Reshaping a minibinder for a lumazine-binding protein

The surface this binder covers is made of several strands, a helix beside them and the neighbouring loops. It belongs to a lumazine-binding protein from Christiangramia, and the sequence here may be just one domain of it.

Target: MKKIIFAAILLLNMTAFSQTEDSLNTPKKLVEDFFKAFHEQDTVKLKSFAVDGMKLQSVSTDTDGNTKITSEVFSKFIKGIASIPSEVPFKEELHEFKIEENGLLATVTTPYSFYYNGNFSHCGVNSFQLVKFDGEWKIVYLIDTRTKKDCN

Starting minibinder, 80 residues: VRERRSYFFNMLIGPMIDSMYEAADEALGDDRAEERERIRALLEAAEEEALRLNEEGRYREAIYLGPRTKERFEAIMAAQ

This is the structural model for those sequences.
Amino acid sequence: MKKIIFAAILLLNMTAFSQTEDSLNTPKKLVEDFFKAFHEQDTVKLKSFAVDGMKLQSVSTDTDGNTKITSEVFSKFIKGIASIPSEVPFKEELHEFKIEENGLLATVTTPYSFYYNGNFSHCGVNSFQLVKFDGEWKIVYLIDTRTKKDCN
Amino acid sequence: VRERRSYFFNMLIGPMIDSMYEAADEALGDDRAEERERIRALLEAAEEEALRLNEEGRYREAIYLGPRTKERFEAIMAAQ
Repeated sequence: MKKIIFAAILLLNMTAFSQTEDSLNTPKKLVEDFFKAFHEQDTVKLKSFAVDGMKLQSVSTDTDGNTKITSEVFSKFIKGIASIPSEVPFKEELHEFKIEENGLLATVTTPYSFYYNGNFSHCGVNSFQLVKFDGEWKIVYLIDTRTKKDCN
Repeated sequence: VRERRSYFFNMLIGPMIDSMYEAADEALGDDRAEERERIRALLEAAEEEALRLNEEGRYREAIYLGPRTKERFEAIMAAQ
């Protein structure tokens, strides 16, 4: 009797783990959940989606038209997001998803528009590189473009 | 190589400053040179302060510079 009860408890736990992995474990869902946590300023969830020490980069042009890249470590990005006051709304609106998945690697490309304090700020494209670690997708690299041109 | 315009600066503050430069260039002709110079001086000072605050990790203070700078900008644009 005790052995049957223990087996049922173990099977229930394994089933719940498997269902969670199967229903929520896609490259697209990861990126959607990342931006949900971003908008909620949920630093714990944001950290959970990425490898430790993930690097972020952003591409733009300077006033002379030269391409520039800025870089940030994820911990400083998190600090910046957590610092945004609740009275200053911000939104990244994703327009579509282009997903390429090849085994343990996935790329997610999302054109976007960004709004800051209720106003249009800029647009661009996000490019996520994801790697599957022990059945779980994680962000290993994020680069975006930022422009005010051709945003419609 | 050191980059003064940080990732975070370019996400929030940079585009707002750039938009104010663009609005002044569109609205102020050559006959409004004094106002153009006041706008240039305002935005240069705001950008330098925001860069310094971001370099020090004082993101909240830098974020509030945007709305405050916009208020001063609008006051200059509305002046006689």

Every structure and every effect on binding below is computed, not measured. Each round applies script-chosen changes to the working design, the best binder so far. At first that is the starting sequence, which cannot be placed on the target with confidence.

1. Is the effect on affinity of P to R at position 15, M to P at 16 and Y to R at 64 positive, negative or null? Result: Negative, by prediction. The first two sit in binder helix 1, the last in helix 3. Neither version docks reliably, so contacts cannot explain the drop. The starting design stays.

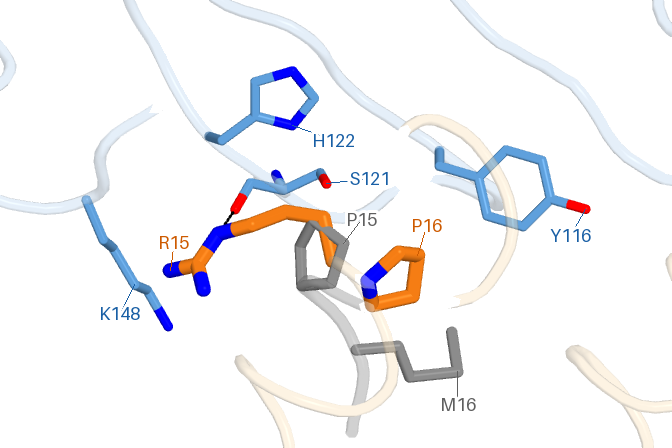
P to R at 15 and M to P at 16 near target Y116, H122 and K148, with old side chains gray, new ones orange and target residues blue. Throughout, dashed lines are the polar contacts of just the one model drawn; the discussion ignores those that don't recur across predictions.

2. With Y to Q at position 59, is the complex more or less stable? Result: About equally stable in the model. This helix 3 glutamine hydrogen-bonds to the backbone of target G80, but brings no clear benefit and is not kept.

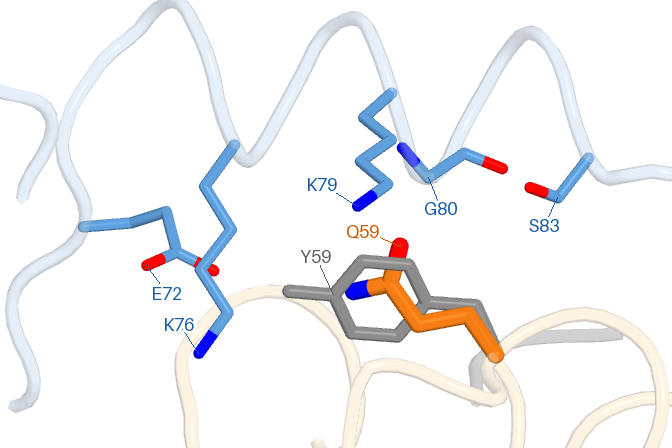
Y to Q at 59, with target K76, K79 and G80.

3. Any binding penalty from Y to W at position 7? Result: Yes, a predicted penalty. Tryptophan puts a larger ring on helix 1, but the binder's placement remains uncertain, and so does the cause. Tyrosine stays.

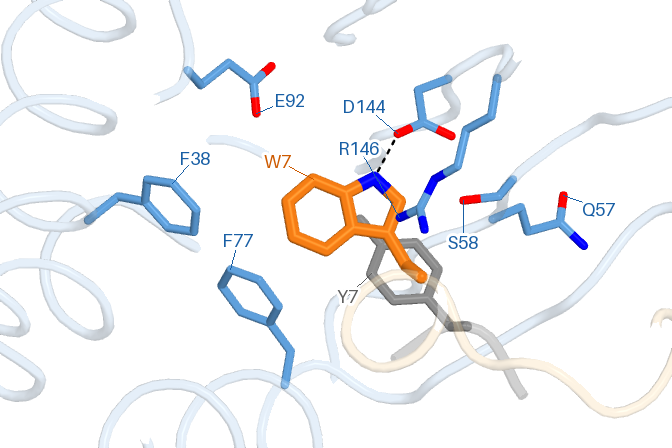
Y to W at 7, with target F38, F77, D144 and R146.

4. Claim: N to R at position 10 makes a better binder. Agree or disagree? Result: Disagree; it is predicted to bind worse. A small neutral side chain in helix 1 becomes long and positive. There is no trustworthy pose to interpret, and the change is dropped.

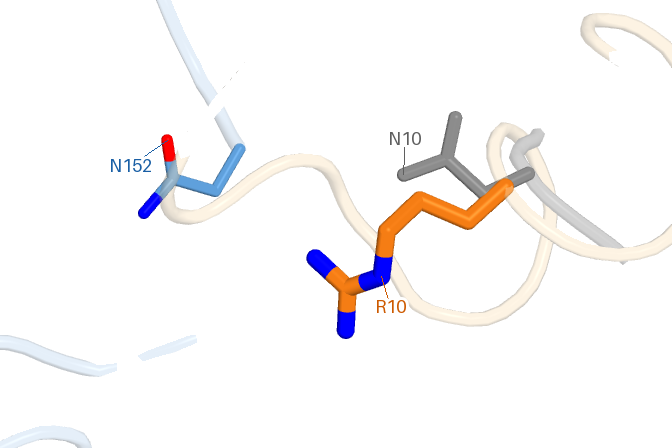
N to R at 10 near target N152, with the old binder laid onto the new pose.

5. Is the effect of R to I at position 60 positive, negative or null? Result: Negative for computed affinity. Helix 3 trades a charge for a branched hydrocarbon, but the docking is too doubtful to show why that hurts. Arginine remains.

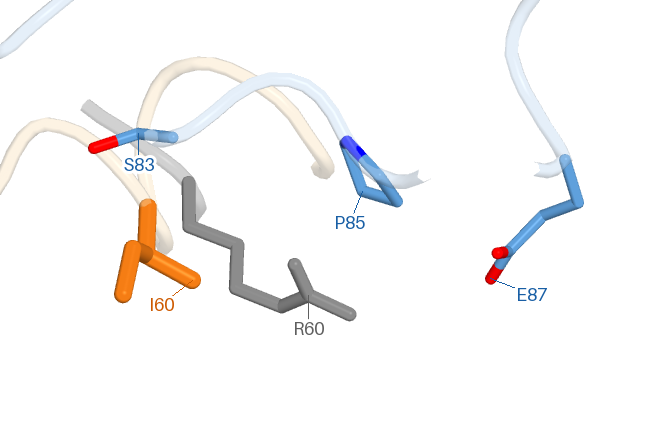
R to I at 60, with target S83, P85 and E87.

6. If N to Y at position 54 goes in, is the complex more or less stable? Result: More stable, as modelled. The binder now has a credible pose, in which the new tyrosine on helix 2 hydrogen-bonds to target E72 and lies against target K76. Tyrosine plausibly suits this spot because it reaches farther than asparagine, offering a hydroxyl to the acid and a flat ring to the lysine's carbon chain. This becomes the working design.

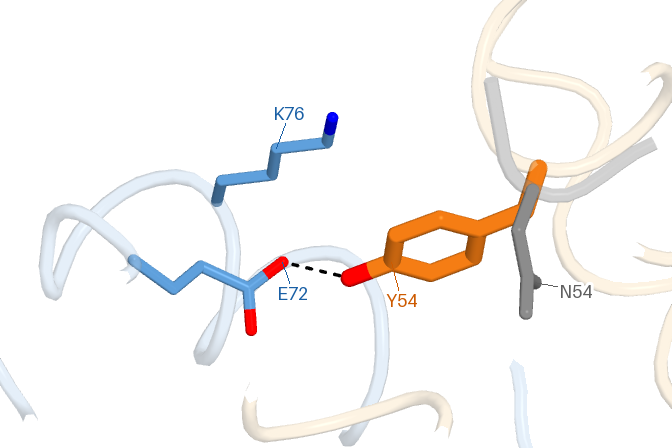
N to Y at 54, with target E72 and K76.

7. Any penalty from Y to F at position 7? Result: Yes, predicted binding weakens. Both rings nestle among target L56, Q57, S58, E72 and F77. Phenylalanine lacks the hydroxyl, however, and loses the hydrogen bond to target D144 along with packing against D144 and R146. The site seems to want a ring with a polar tip, and tyrosine stays.

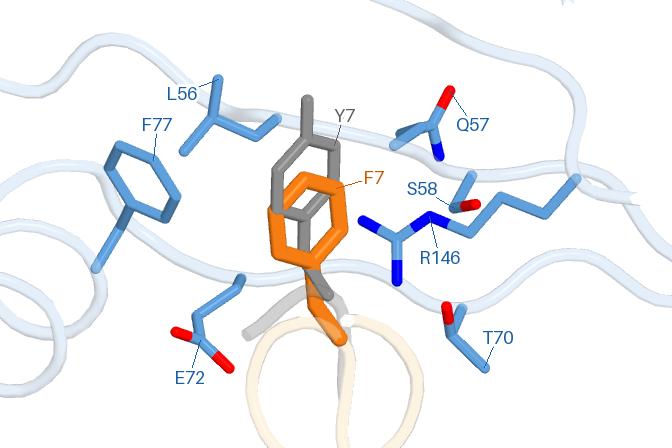
Y to F at 7, with target L56, Q57, S58, F77 and R146.

8. Claim: L to I at position 12 with P to Q at 15 beats the working design. Agree or disagree? Result: Agree, it is expected to bind better. Isoleucine keeps leucine's contacts with target F114 and Y116 but lets go of I84. Where proline only grazed the surface, glutamine rests against target H122 and its backbone hydrogen-bonds to target K148. Removing proline may also steady helix 1, though neither change can be credited alone. Both carry forward.

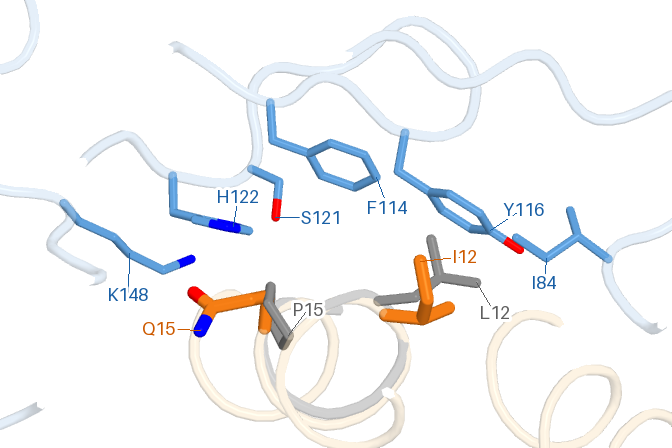
L to I at 12 and P to Q at 15, with target F114, Y116, H122 and K148.

9. Is the effect of R to Q at position 32 on affinity positive, negative or null? Result: Null, in the prediction. Neither side chain makes lasting contact with the target from this binder loop, which probably explains the indifference. The change is not kept.

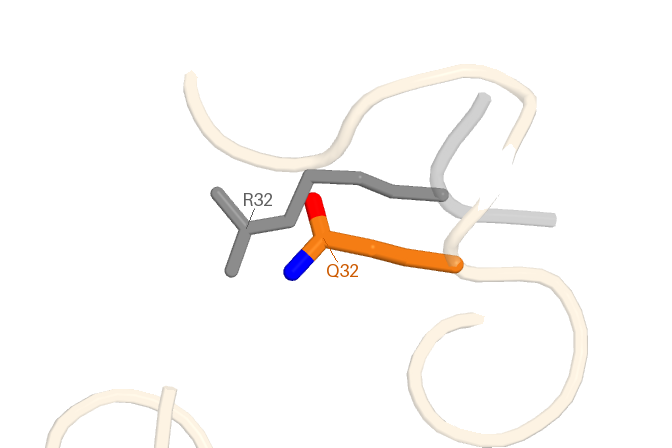
R to Q at 32, with no target residue close enough to draw.

10. With Y to M at position 7, F to T at 8 and E to R at 55, is the complex more or less stable? Result: Far less stable, as computed. The binder no longer docks convincingly. Its Y7 had bonded to target D144, and its F8 had sat against target F77, G80, I81 and I84, while E55 on helix 2 only brushed target K76. Losing both rings is the likeliest cause, though the changes are not separated. All are dropped.

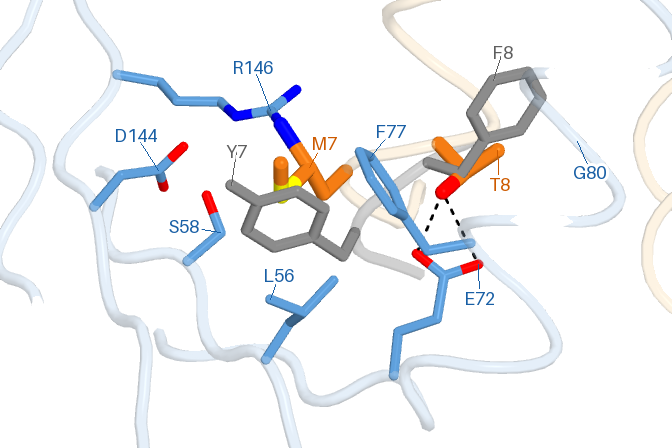
Y to M at 7 and F to T at 8, with target L56, F77, G80 and D144.

11. Any binding penalty from P to L at position 67? Result: None; it is a large predicted bonus. Proline had no lasting contact, whereas leucine reaches target Y116 and N117. Elsewhere, binder M11 meets target F38, binder I12 meets target I84, and binder Y64 hydrogen-bonds to target E87. Leucine probably adds nonpolar coverage while letting helix 3 form more regularly, seating the whole binder better. It joins the working design.

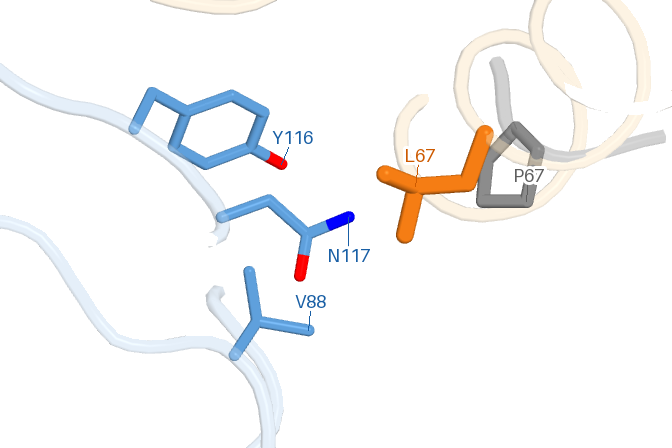
P to L at 67, with target V88, Y116 and N117.

12. Claim: S to E at position 6, N to D at 10 and M to E at 16 improve the binder. Agree or disagree? Result: Agree, modelled binding is stronger. In the loop before helix 1, binder E6 gives up serine's hydrogen bond to target E72 and forms a salt bridge with target K76, despite E72's like charge nearby. Binder D10 turns a glancing contact with target R146 into a salt bridge, and binder E16 settles against target Y116. Charge pairing may explain the shared gain. All three are kept.

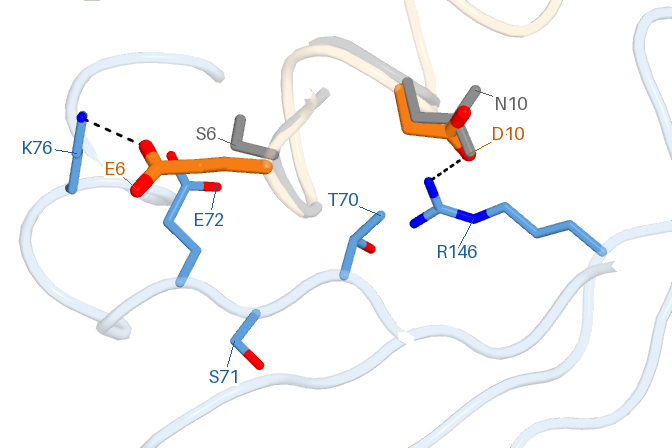
S to E at 6 and N to D at 10, with target E72, K76 and R146.

13. Is the effect of Y to D at position 59 with L to I at 67 positive, negative or null? Result: Null for predicted affinity. Aspartate swaps tyrosine's packing against target K76 and K79 for a salt bridge to K79 and a hydrogen bond to the G80 backbone. Isoleucine shifts from target Y116 and N117 to V88. Gains and losses may cancel, and neither change is adopted.

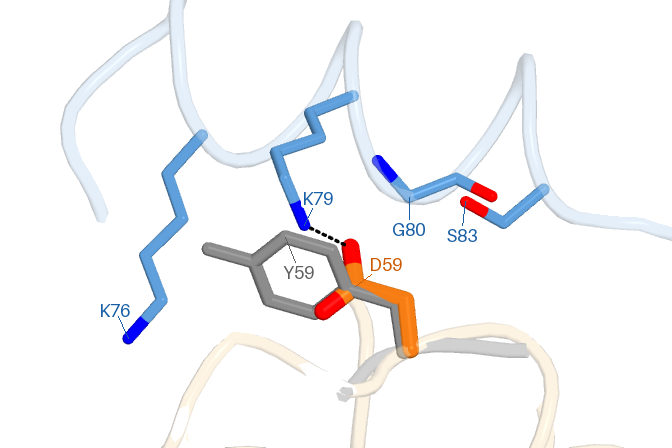
Y to D at 59, with target K76, K79 and G80.

14. If R to H at position 5, Y to R at 7 and E to K at 16 go in, is the complex more or less stable? Result: Much less stable in the model. New polar links do form: binder H5 pairs backbones with target S71, R7 makes a salt bridge to target D144, and K16 hydrogen-bonds to target S121. But position 7 loses its packing against target Q57, E72 and R146, and binder M11 and I12 leave target F38 and I84, respectively. The new links apparently cannot make up for the poorer fit. The working design stands.

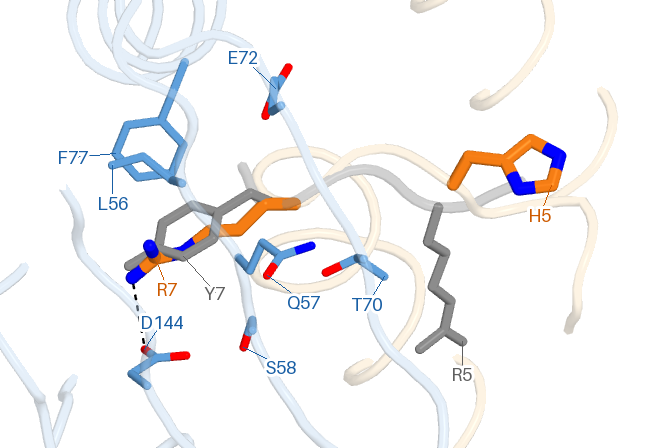
Y to R at 7 and R to H at 5, with target L56, E72, F77 and D144.

15. Any penalty from E to S at position 6 with Q to Y at 15? Result: Yes, computed binding is weaker. Serine regains its hydrogen bond to target E72 but forfeits the salt bridge to K76. Tyrosine lies against target H122, R146 and K148, without glutamine's side-chain hydrogen bond to K148. Either loss could matter, and both changes are discarded.

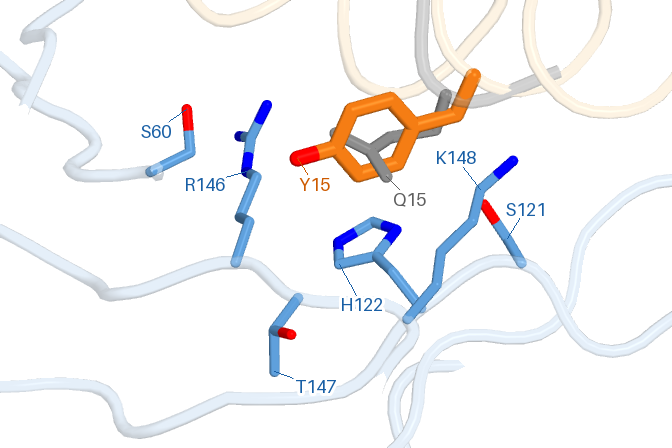
Q to Y at 15, with target H122, R146 and K148.

16. Claim: E to M at position 22 makes a better binder. Agree or disagree? Result: Disagree; it is predicted to be about equal. Methionine on helix 1 leans against target K148, which glutamate only skimmed. This peripheral contact seems to add little, so glutamate stays.

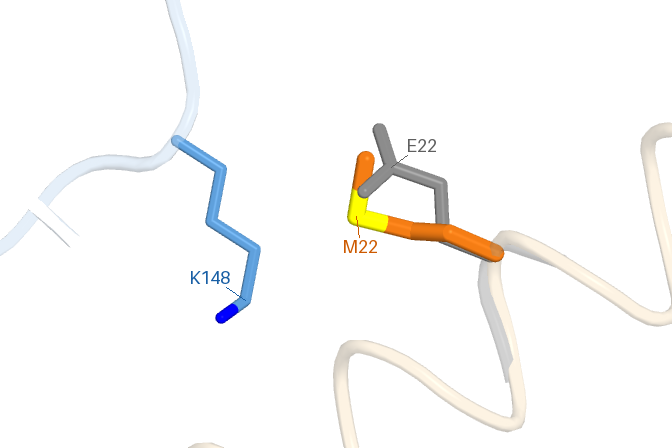
E to M at 22, with target K148.

17. Is the effect of E to I at position 6 with I to Y at 12 positive, negative or null? Result: Negative for expected affinity. Isoleucine cannot keep the salt bridge to target K76. Tyrosine adds contacts with target I81 and F90, yet binder helix 3 loses touch with target P85, E87 and N117. The larger ring may nudge that helix away, though the lost charge could also be responsible. Neither change is kept.

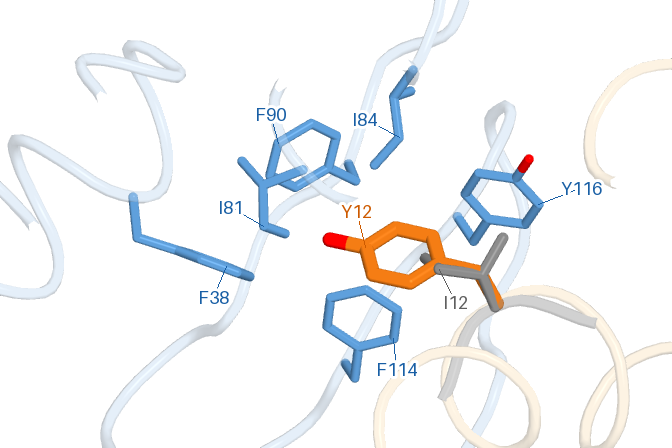
I to Y at 12, with target I81, I84, F90, F114 and Y116.

18. With D to K at position 10, E to D at 22 and R to I at 60, is the complex more or less stable? Result: Far less stable, by prediction. The pose becomes unreliable. Lysine puts a positive charge where aspartate paired with target R146, a likely source of repulsion. Binder R60 had rested against target S83, and its replacement also hurt in round 5, while binder E22 hardly reached target K148. The blame cannot be divided, and all three are dropped.

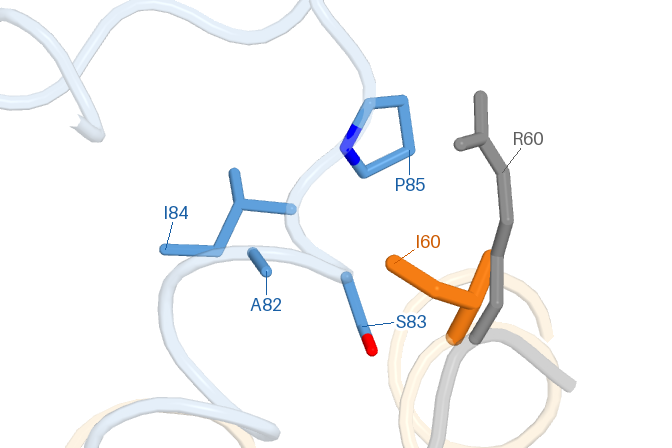
R to I at 60 near target S83, I84 and P85, with the variant laid onto the earlier design's pose.

The best design overall comes from round 12. It has a confidently modelled interface and is predicted to bind far better than the start. It carries S to E at position 6, N to D at 10, L to I at 12, P to Q at 15, M to E at 16, N to Y at 54 and P to L at 67.

Final design: VRERREYFFDMIIGQEIDSMYEAADEALGDDRAEERERIRALLEAAEEEALRLYEEGRYREAIYLGLRTKERFEAIMAAQ

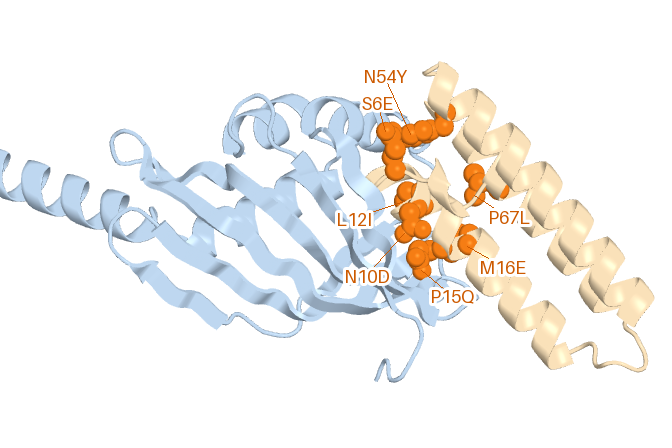
The whole final complex, with the target pale blue, the binder pale orange and side chains that differ from the start as orange spheres.

So what does this target want? The predictions favor an interface built around binder helix 1. Tyrosine at 7 lies across the target's strands and bonds to D144, while nonpolar residues at 8, 11 and 12 cover the patch around target F77, I84 and F114. Around that core, they favor acids at 6 and 10 facing target K76 and R146, and glutamine at 15 for target K148, although these gains all come from combined changes.

The other helices widen the grip. Tyrosine at 54 beside target E72 and K76, and leucine at 67 against target Y116 and N117, each improve predicted binding alone. Binder Y59, R60, I63 and Y64 line the target's helix and the loop after it.

The predictions argue against replacing the binder's Y7, putting a positive charge at 10 or isoleucine at 60, and leaving proline at 67. Less certainly, they disfavor tyrosine at 12 or 15, where added contacts come with losses elsewhere in the interface.